Designing a minibinder against dihydroneopterin triphosphate pyrophosphatase

The target was bacterial dihydroneopterin triphosphate pyrophosphatase.

Target sequence: MSRYKRPVSVLVVIHSPDLQVLLLERAAHPGYWQSVTGSQEAGEELLATAVREVGEETGIAAAAADLCDWQLSNRYEIFAEWRHRYAPGVRCNTEHVFSLQVAAPSRVTLAAGEHLAYCWLPWREAAERCFSWSNREAILMLPERLAGQKL

Starting binder sequence: MTRKEFLEGEVDDFDAAQLQISLSMFKAGRLKDRKFQENFLKLIREFKGFLSEENQEALSEAEKILEEILR

Here is the predicted structure of the unmutated complex.
């Protein structure tokens, strides 16, 4: 029934215990680097969205225990040009922030046509390298968020 | 890429989202970091021409302010 996009997405900061952070280079804009992002699908819980998007974009099979919901979100207005993709009355998208801890930097399997390359960087360098404001702010929060959470 | 291709979803949804996030943060006075002001300016310059006149006007005003800030 619903063919509309849901106005809910995830941002997943993938990192090692020593805060190496995975970034992906966008195929549509070479030189623009990012963490995993993607929209929630119908009938999907946010945690499931995060696991699915990580798998699709990196080939990493995330364990729920290593994925952390920060209960933090970023809200932005949807341009009139794109509102037809959403149900009538939807005006904003909400991006929910997660982190995923992996044991160590590793090879990833990129989705063809979405990303050109990947790299693992120390968190401060990753925050400077990534393109999006919300992505940078999430990466800069990593040490504090992890210190307050038992993984 | 043409305006029609852009509007019909030929552009990655992430790119559209980044432009919208940046404008929202800018309007709220929250886009204070110089690097992200520069990133927003890049998005404006790349994509403004594909948008409606109303959105072009809003982005042009932001562009002028950003150019002054980043001078």
């Amino acid at each position: 029934m619903s063919r509309y996009k849901r106005p809910v997405s995830v941002l997943v900061v993938i990192h090692s215990p020593d805060l190496q952070v995975l970034l992906l280079e966008r195929a549509a804009h070479p030189g623009y680097w990012q963490s995993v992002t993607g929209s929630q699908e119908a009938g999907e819980e946010l945690l499931a969205t995060a696991v699915r998007e990580v798998g699709e974009e990196t080939g990493i099979a995330a364990a729920a225990a290593d994925l952390c919901d920060w209960q933090l979100s970023n809200r932005y207005e949807i341009f009139a040009e794109w509102r037809h993709r959403y149900a009538p009355g939807v005006r904003c998208n909400t991006e929910h922030v997660f982190s995923l801890q992996v044991a160590a930097p590793s090879r990833v399997t990129l989705a063809a046509g979405e990303h050109l390359a990947y790299c693992w960087l120390p968190w401060r360098e990753a925050a400077e390298r990534c393109f999006s404001w919300s992505n940078r702010e999430a990466i800069l929060m990593l040490p504090e968020r992890l210190a307050g959470q038992k993984l | 890429m043409t305006r029609k291709e852009f509007l019909e979803g030929e552009v990655d949804d992430f790119d559209a989202a980044q432009l919208q996030i940046s404008l929202s943060m800018f309007k709220a006075g929250r886009l204070k970091d110089r690097k992200f002001q520069e990133n927003f300016l890049k998005l404006i310059r790349e994509f403004k021409g594909f948008l409606s006149e109303e959105n072009q006007e809003a982005l042009s005003e932001a562009e002028k302010i950003l150019e002054e800030i980043l001078r």

All structures and binding effects described here were predicted by computation, not measured.

The first trial changed the binder from F to R at position 14, A to T at position 16 and L to F at position 23. F14 had rested against target R26 and Q34, A16 against target W82, and L23 against target F79. The variant came out level in the prediction, so the starting design stayed. R14 formed salt bridges with target E57 and E114, while T16 and F23 kept the same partners.

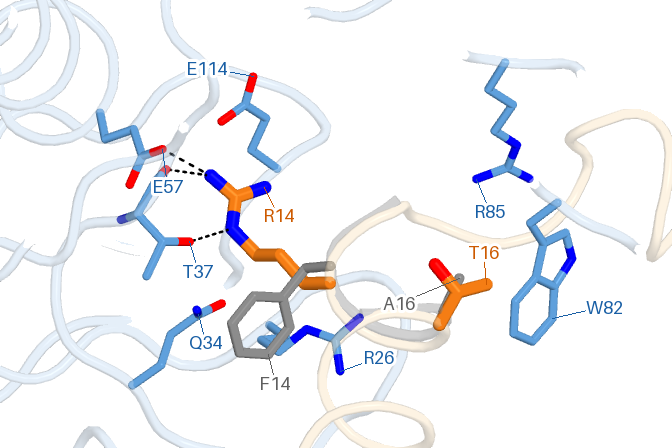
F to R at position 14 and A to T at position 16, with old side chains gray, new ones orange and target residues, including R26, E57, W82 and E114, blue. The close-ups each come from a single predicted structure, whose polar contacts are dashed; the discussion ignores those that don't recur across predictions.

The second trial substituted L to Y at position 43, where leucine lay against target F131. Predicted binding hardly moved, and leucine stayed. Tyrosine reached both Y32 and F131 on the target, but hydrogen bonds to the target backbone disappeared elsewhere, perhaps cancelling the gain.

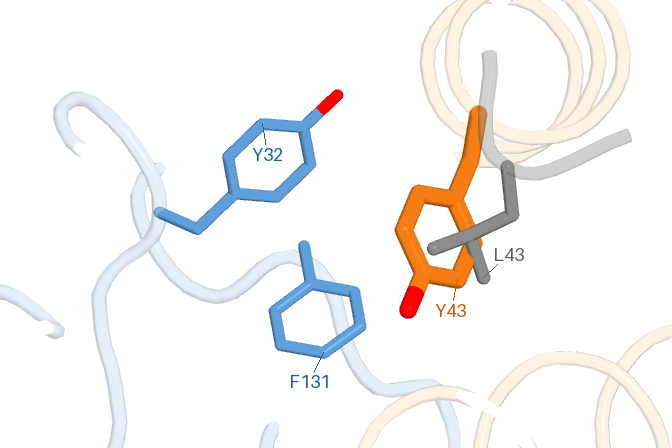
L to Y at position 43, beside target Y32 and F131.

Next came D to Y at position 13, F to Q at position 14 and Q to N at position 18. D13 had salt-bridged target K5 and R85, F14 had touched target R26 and Q34, and Q18 had hydrogen-bonded to target S132. The prediction was about even, and none was kept. Y13 leaned on target K5 and Q14 on target R26, while the shorter N18 only grazed the surface. New contacts elsewhere may have compensated.

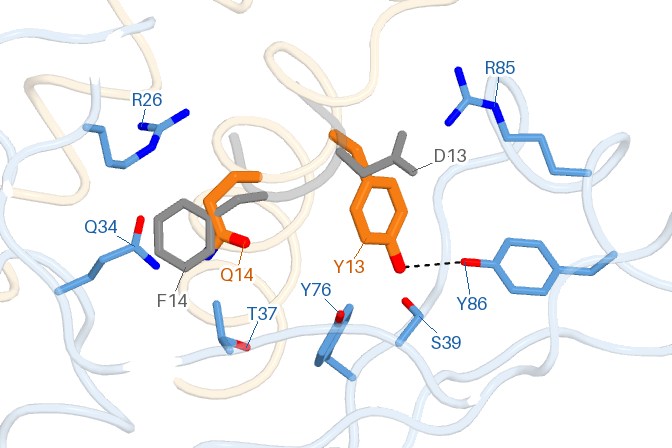
D to Y at position 13 and F to Q at position 14, near target R26, Q34 and R85.

The fourth trial, E to L at position 46, replaced a glutamate hydrogen-bonded to target H29. It left predicted binding much the same and was not adopted. Leucine merely brushed target Y32, suggesting that the hydrogen bond contributed little.

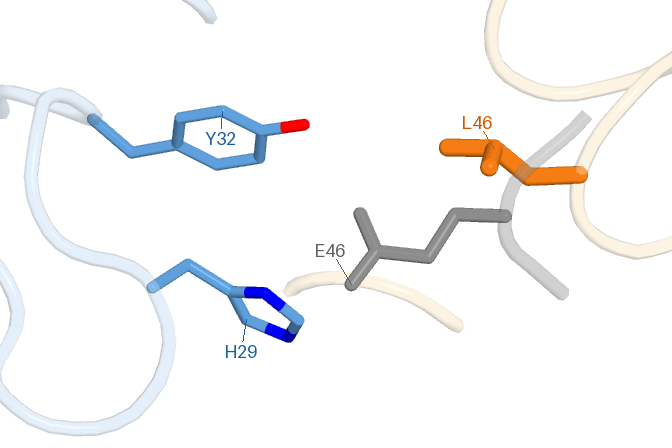
E to L at position 46, with target H29 and Y32.

The fifth trial combined A to L at position 17, Q to H at position 20 and L to R at position 51. A17 had skimmed target Y76. Q20 had nestled against target Y76, I78 and F79, hydrogen-bonding to the F79 backbone, and L51 had covered target F79, E81 and W82. The variant came out far behind in the prediction and was dropped. It had no reliably modelled placement. Crowding near target Y76 or a charge against the aromatic rings could have been responsible, but no substitution was tested alone.

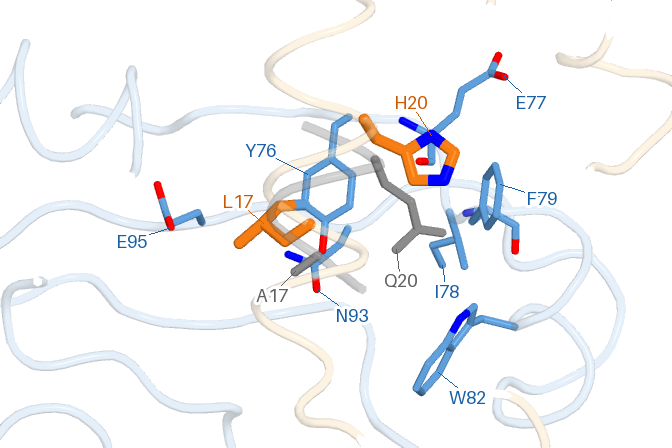
Q to H at position 20 and A to L at position 17, near target Y76, I78 and F79.

In the sixth trial, N to G at position 55 removed a side chain that touched target F79 and hydrogen-bonded to target E81. This was predicted to strengthen binding and became the best design so far. Glycine made no lasting contact, but binder L7 gained backbone hydrogen bonds with target W82 and R85, and binder Q20 reached that tryptophan too. Removing the side chain may have let the surrounding interface settle.

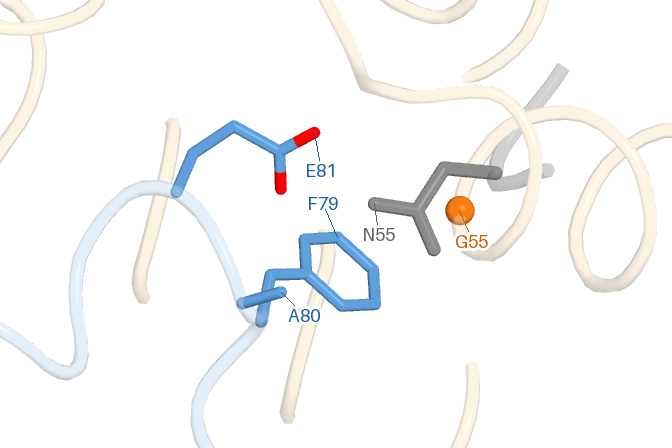
N to G at position 55, with target F79, A80 and E81.

On that background came Q to Y at position 18, Q to I at position 20 and L to W at position 43. Q18 had hydrogen-bonded to target S132 and Q20 to the backbone of target F79, while L43 had touched target F131. The set was predicted to weaken binding greatly and was discarded. No dependable bound structure emerged. Isoleucine's side chain cannot hydrogen-bond, though the larger rings could equally have been to blame.

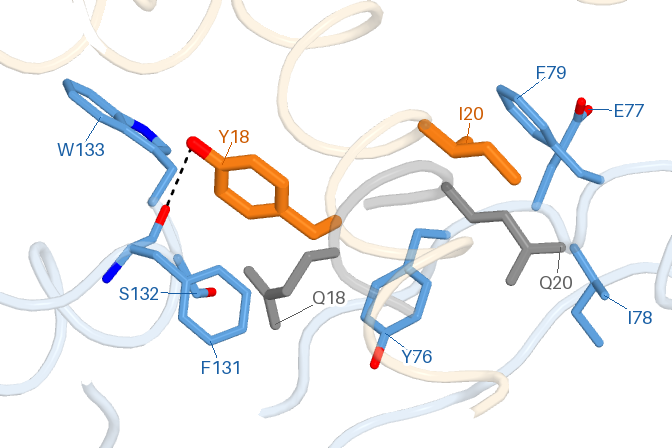
Q to I at position 20 and Q to Y at position 18, near target Y76, F79 and S132.

The eighth trial, R to M at position 3, altered a first-helix residue with no stable target contact. It came out behind in the prediction, so arginine stayed. Methionine was no more engaged, and binder L7 and Q20 lost contacts with target W82. Why the effect spread there was unclear.

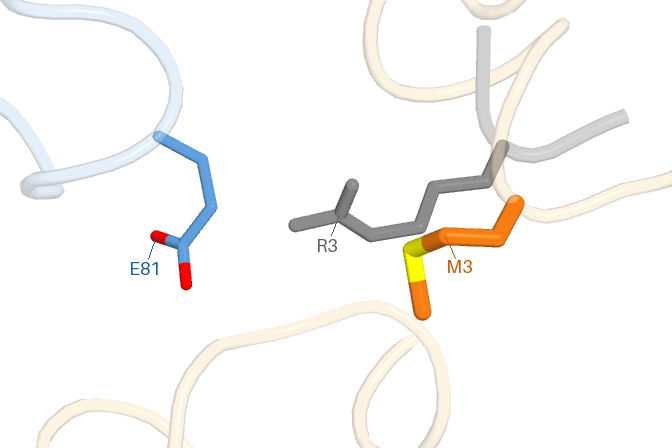
R to M at position 3, with target E81.

The ninth trial made L to A at position 7, E to T at position 10 and R to P at position 30. L7 had touched target E81 and made backbone hydrogen bonds with target W82 and R85. E10 had no regular partner, while R30 had a backbone hydrogen bond with target W133 and a salt bridge with target E137. The variant fell far behind in the prediction and was set aside. Its placement was uncertain. Lost leucine packing or a loop strained by proline were plausible causes that could not be separated.

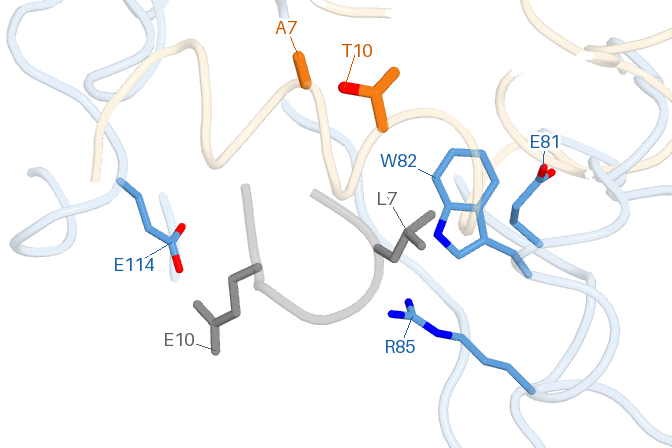
L to A at position 7 and E to T at position 10, overlaid on the earlier design's pose near target E81, W82 and R85.

Next, L to Q at position 19 replaced a second-helix leucine resting on target F79. Predicted binding weakened sharply, and leucine was retained. Glutamine only skimmed target F79 and F131, and binder L7 and Q20 lost contacts with target W82. A polar amide probably suited this greasy surface poorly.

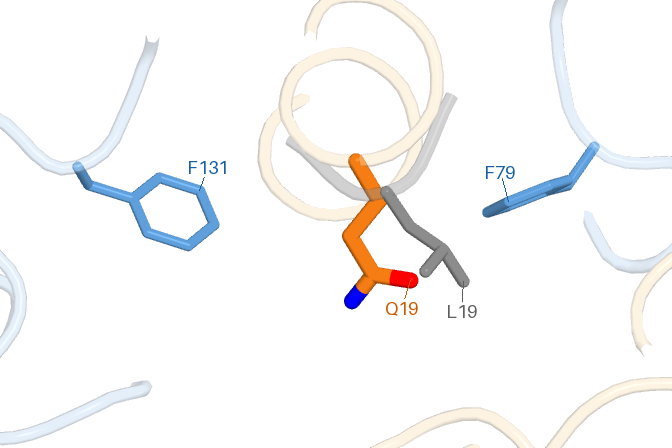
L to Q at position 19, with target F79 and F131.

The eleventh trial made F to S at position 36, in the third helix, where the ring lay across target F131, S132, W133 and R136. It came out ahead in the prediction and was carried forward with G55. Serine still touched target W133 and hydrogen-bonded to target R136, against which binder K35 now settled. A small polar group may have fitted beside that arginine better than a bulky ring.

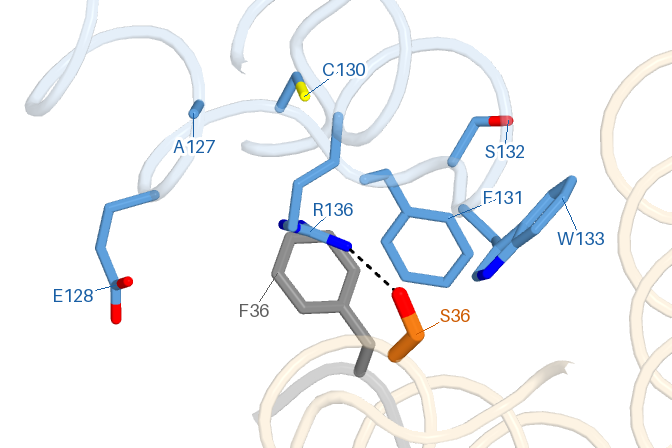
F to S at position 36, near target F131, S132, W133 and R136.

The twelfth trial substituted L to Y at position 7, where leucine leaned on target E81. With little difference in the prediction, leucine stayed. Tyrosine kept that contact, and binder V11 took over from binder Q20 against target W82, apparently an even trade.

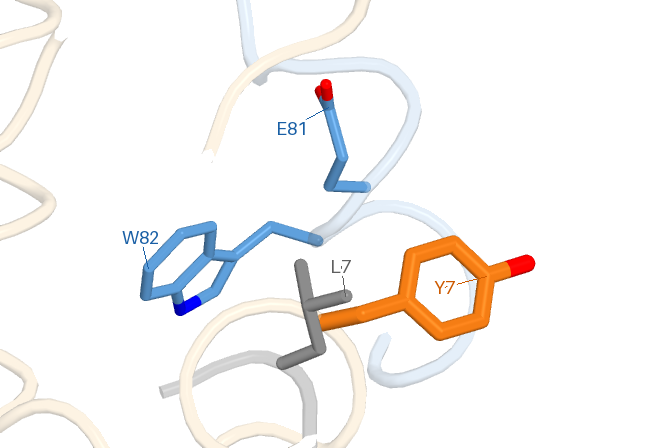
L to Y at position 7, with target E81 and W82.

Then came V to G at position 11, K to A at position 42 and L to M at position 51. V11 had no consistent contact, K42 had brushed target Y32, and L51 had sat against target F79 and E81. Together they were predicted to strengthen binding, and all joined the best design so far. G11 and A42 had no regular partners, but M51 extended to target W82, while binder E8 and E46 gained hydrogen bonds with target R85 and H29, respectively. Flexible methionine may have fitted the aromatic patch better, though its share was not isolated.

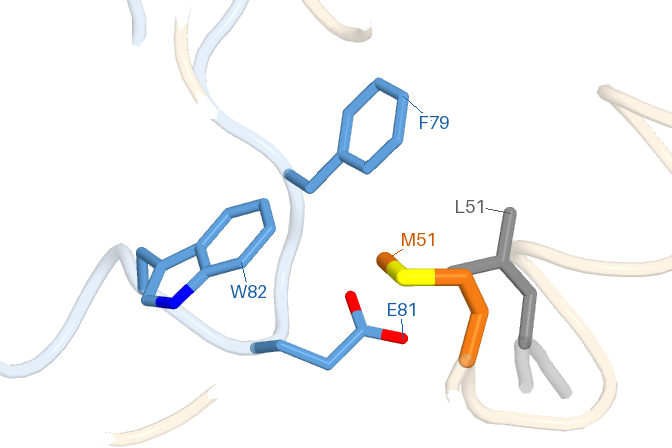
L to M at position 51, with target F79, E81 and W82.

The fourteenth trial made L to F at position 7. Leucine now touched target E81 and W82, with backbone hydrogen bonds to target W82 and R85. The variant came out behind in the prediction and was not kept. Phenylalanine preserved the packing but lost those bonds, suggesting a displaced backbone. Ring size alone seemed an incomplete explanation, since tyrosine had been tolerated on the earlier background.

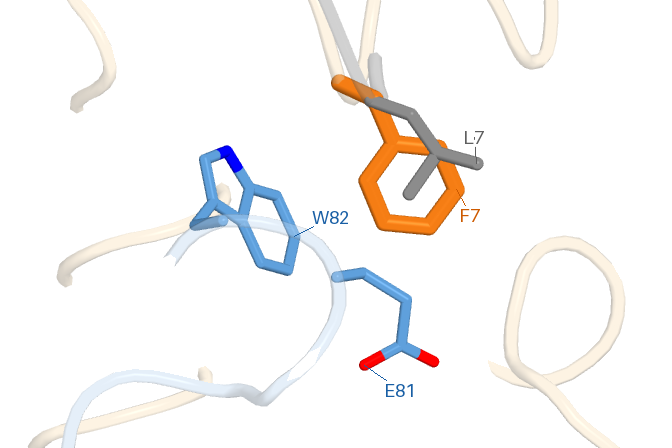
L to F at position 7, with target E81 and W82.

In the fifteenth trial, G to D at position 9 changed a loop residue that grazed target R85. It was predicted to weaken binding, so glycine remained. Aspartate gained a backbone hydrogen bond with that arginine, so the contacts did not explain the result. The loop may have needed glycine's flexibility.

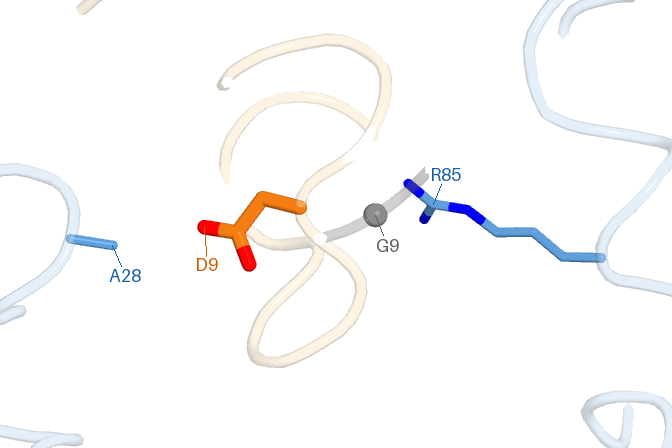
G to D at position 9, with target A28 and R85.

The sixteenth trial, D to A at position 12, replaced a loop aspartate that salt-bridged target R26 and touched target A28. The prediction was roughly unchanged, and aspartate stayed. Alanine held no lasting contact, and binder E8 lost its backbone hydrogen bond with target R85. Neither that bond nor the salt bridge appeared essential.

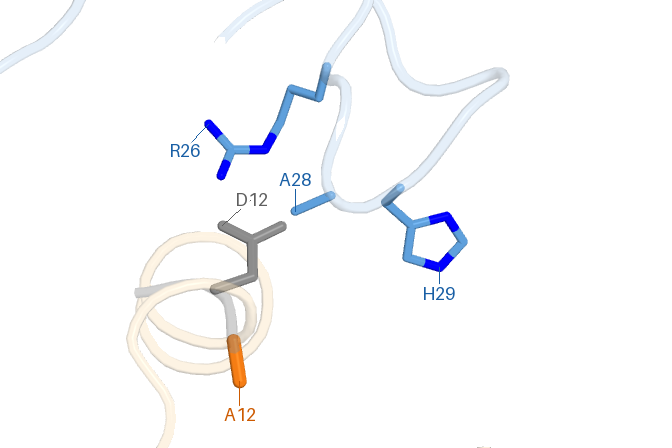
D to A at position 12, with target R26, A28 and H29.

The seventeenth trial substituted F to L at position 6, whose ring rested on target W82. It came out behind in the prediction and was dropped. Leucine made backbone hydrogen bonds with target W82 and R85 but lost the packing, and binder E8 again lost its bond. The contact between aromatic rings was probably worth more than the new bonds.

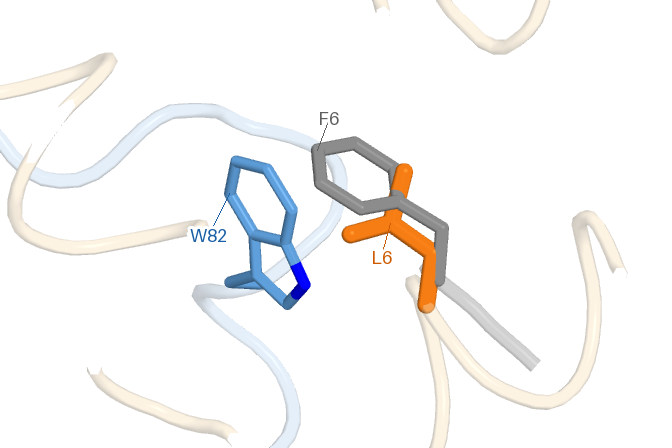
F to L at position 6, with target W82.

The best design overall came from the thirteenth trial and stood far ahead of the start in the prediction, with a confidently modelled interface. It carried V to G at position 11, F to S at position 36, K to A at position 42, L to M at position 51 and N to G at position 55.

Final binder sequence: MTRKEFLEGEGDDFDAAQLQISLSMFKAGRLKDRKSQENFLALIREFKGFMSEEGQEALSEAEKILEEILR

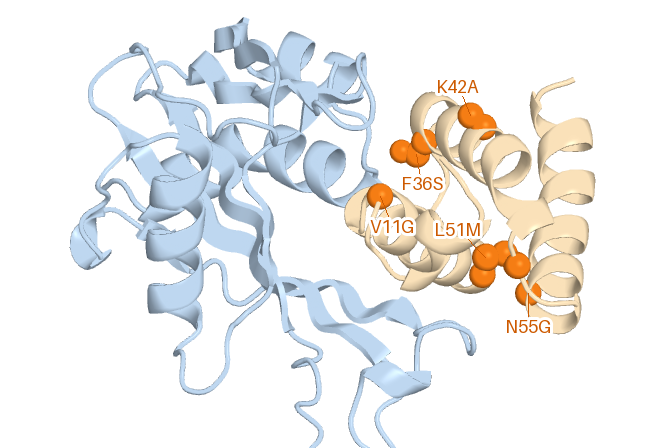
The whole final complex, with the target pale blue, the binder pale orange and side chains that differ from the start as orange spheres.

The predictions favored a binder that covered the target's aromatic residues with mostly nonpolar side chains. Binder F6, L7, L19, L23 and M51 gathered around target F79 and W82, while binder M25, L31 and L43 met target F131 or W133. Binder Q18, Q20 and N39 added hydrogen bonds. Both variants replacing Q20 fell far behind, though each carried other substitutions.

They also favored small residues at binder positions 36 and 55, namely serine beside target R136 and glycine near target E81, along with keeping binder R3 and G9. They argued against a polar side chain at position 19, losing the ring at position 6 and phenylalanine at position 7. The charged contacts of binder D12 and E46 seemed dispensable, so the fit around the aromatic patches appeared to matter more.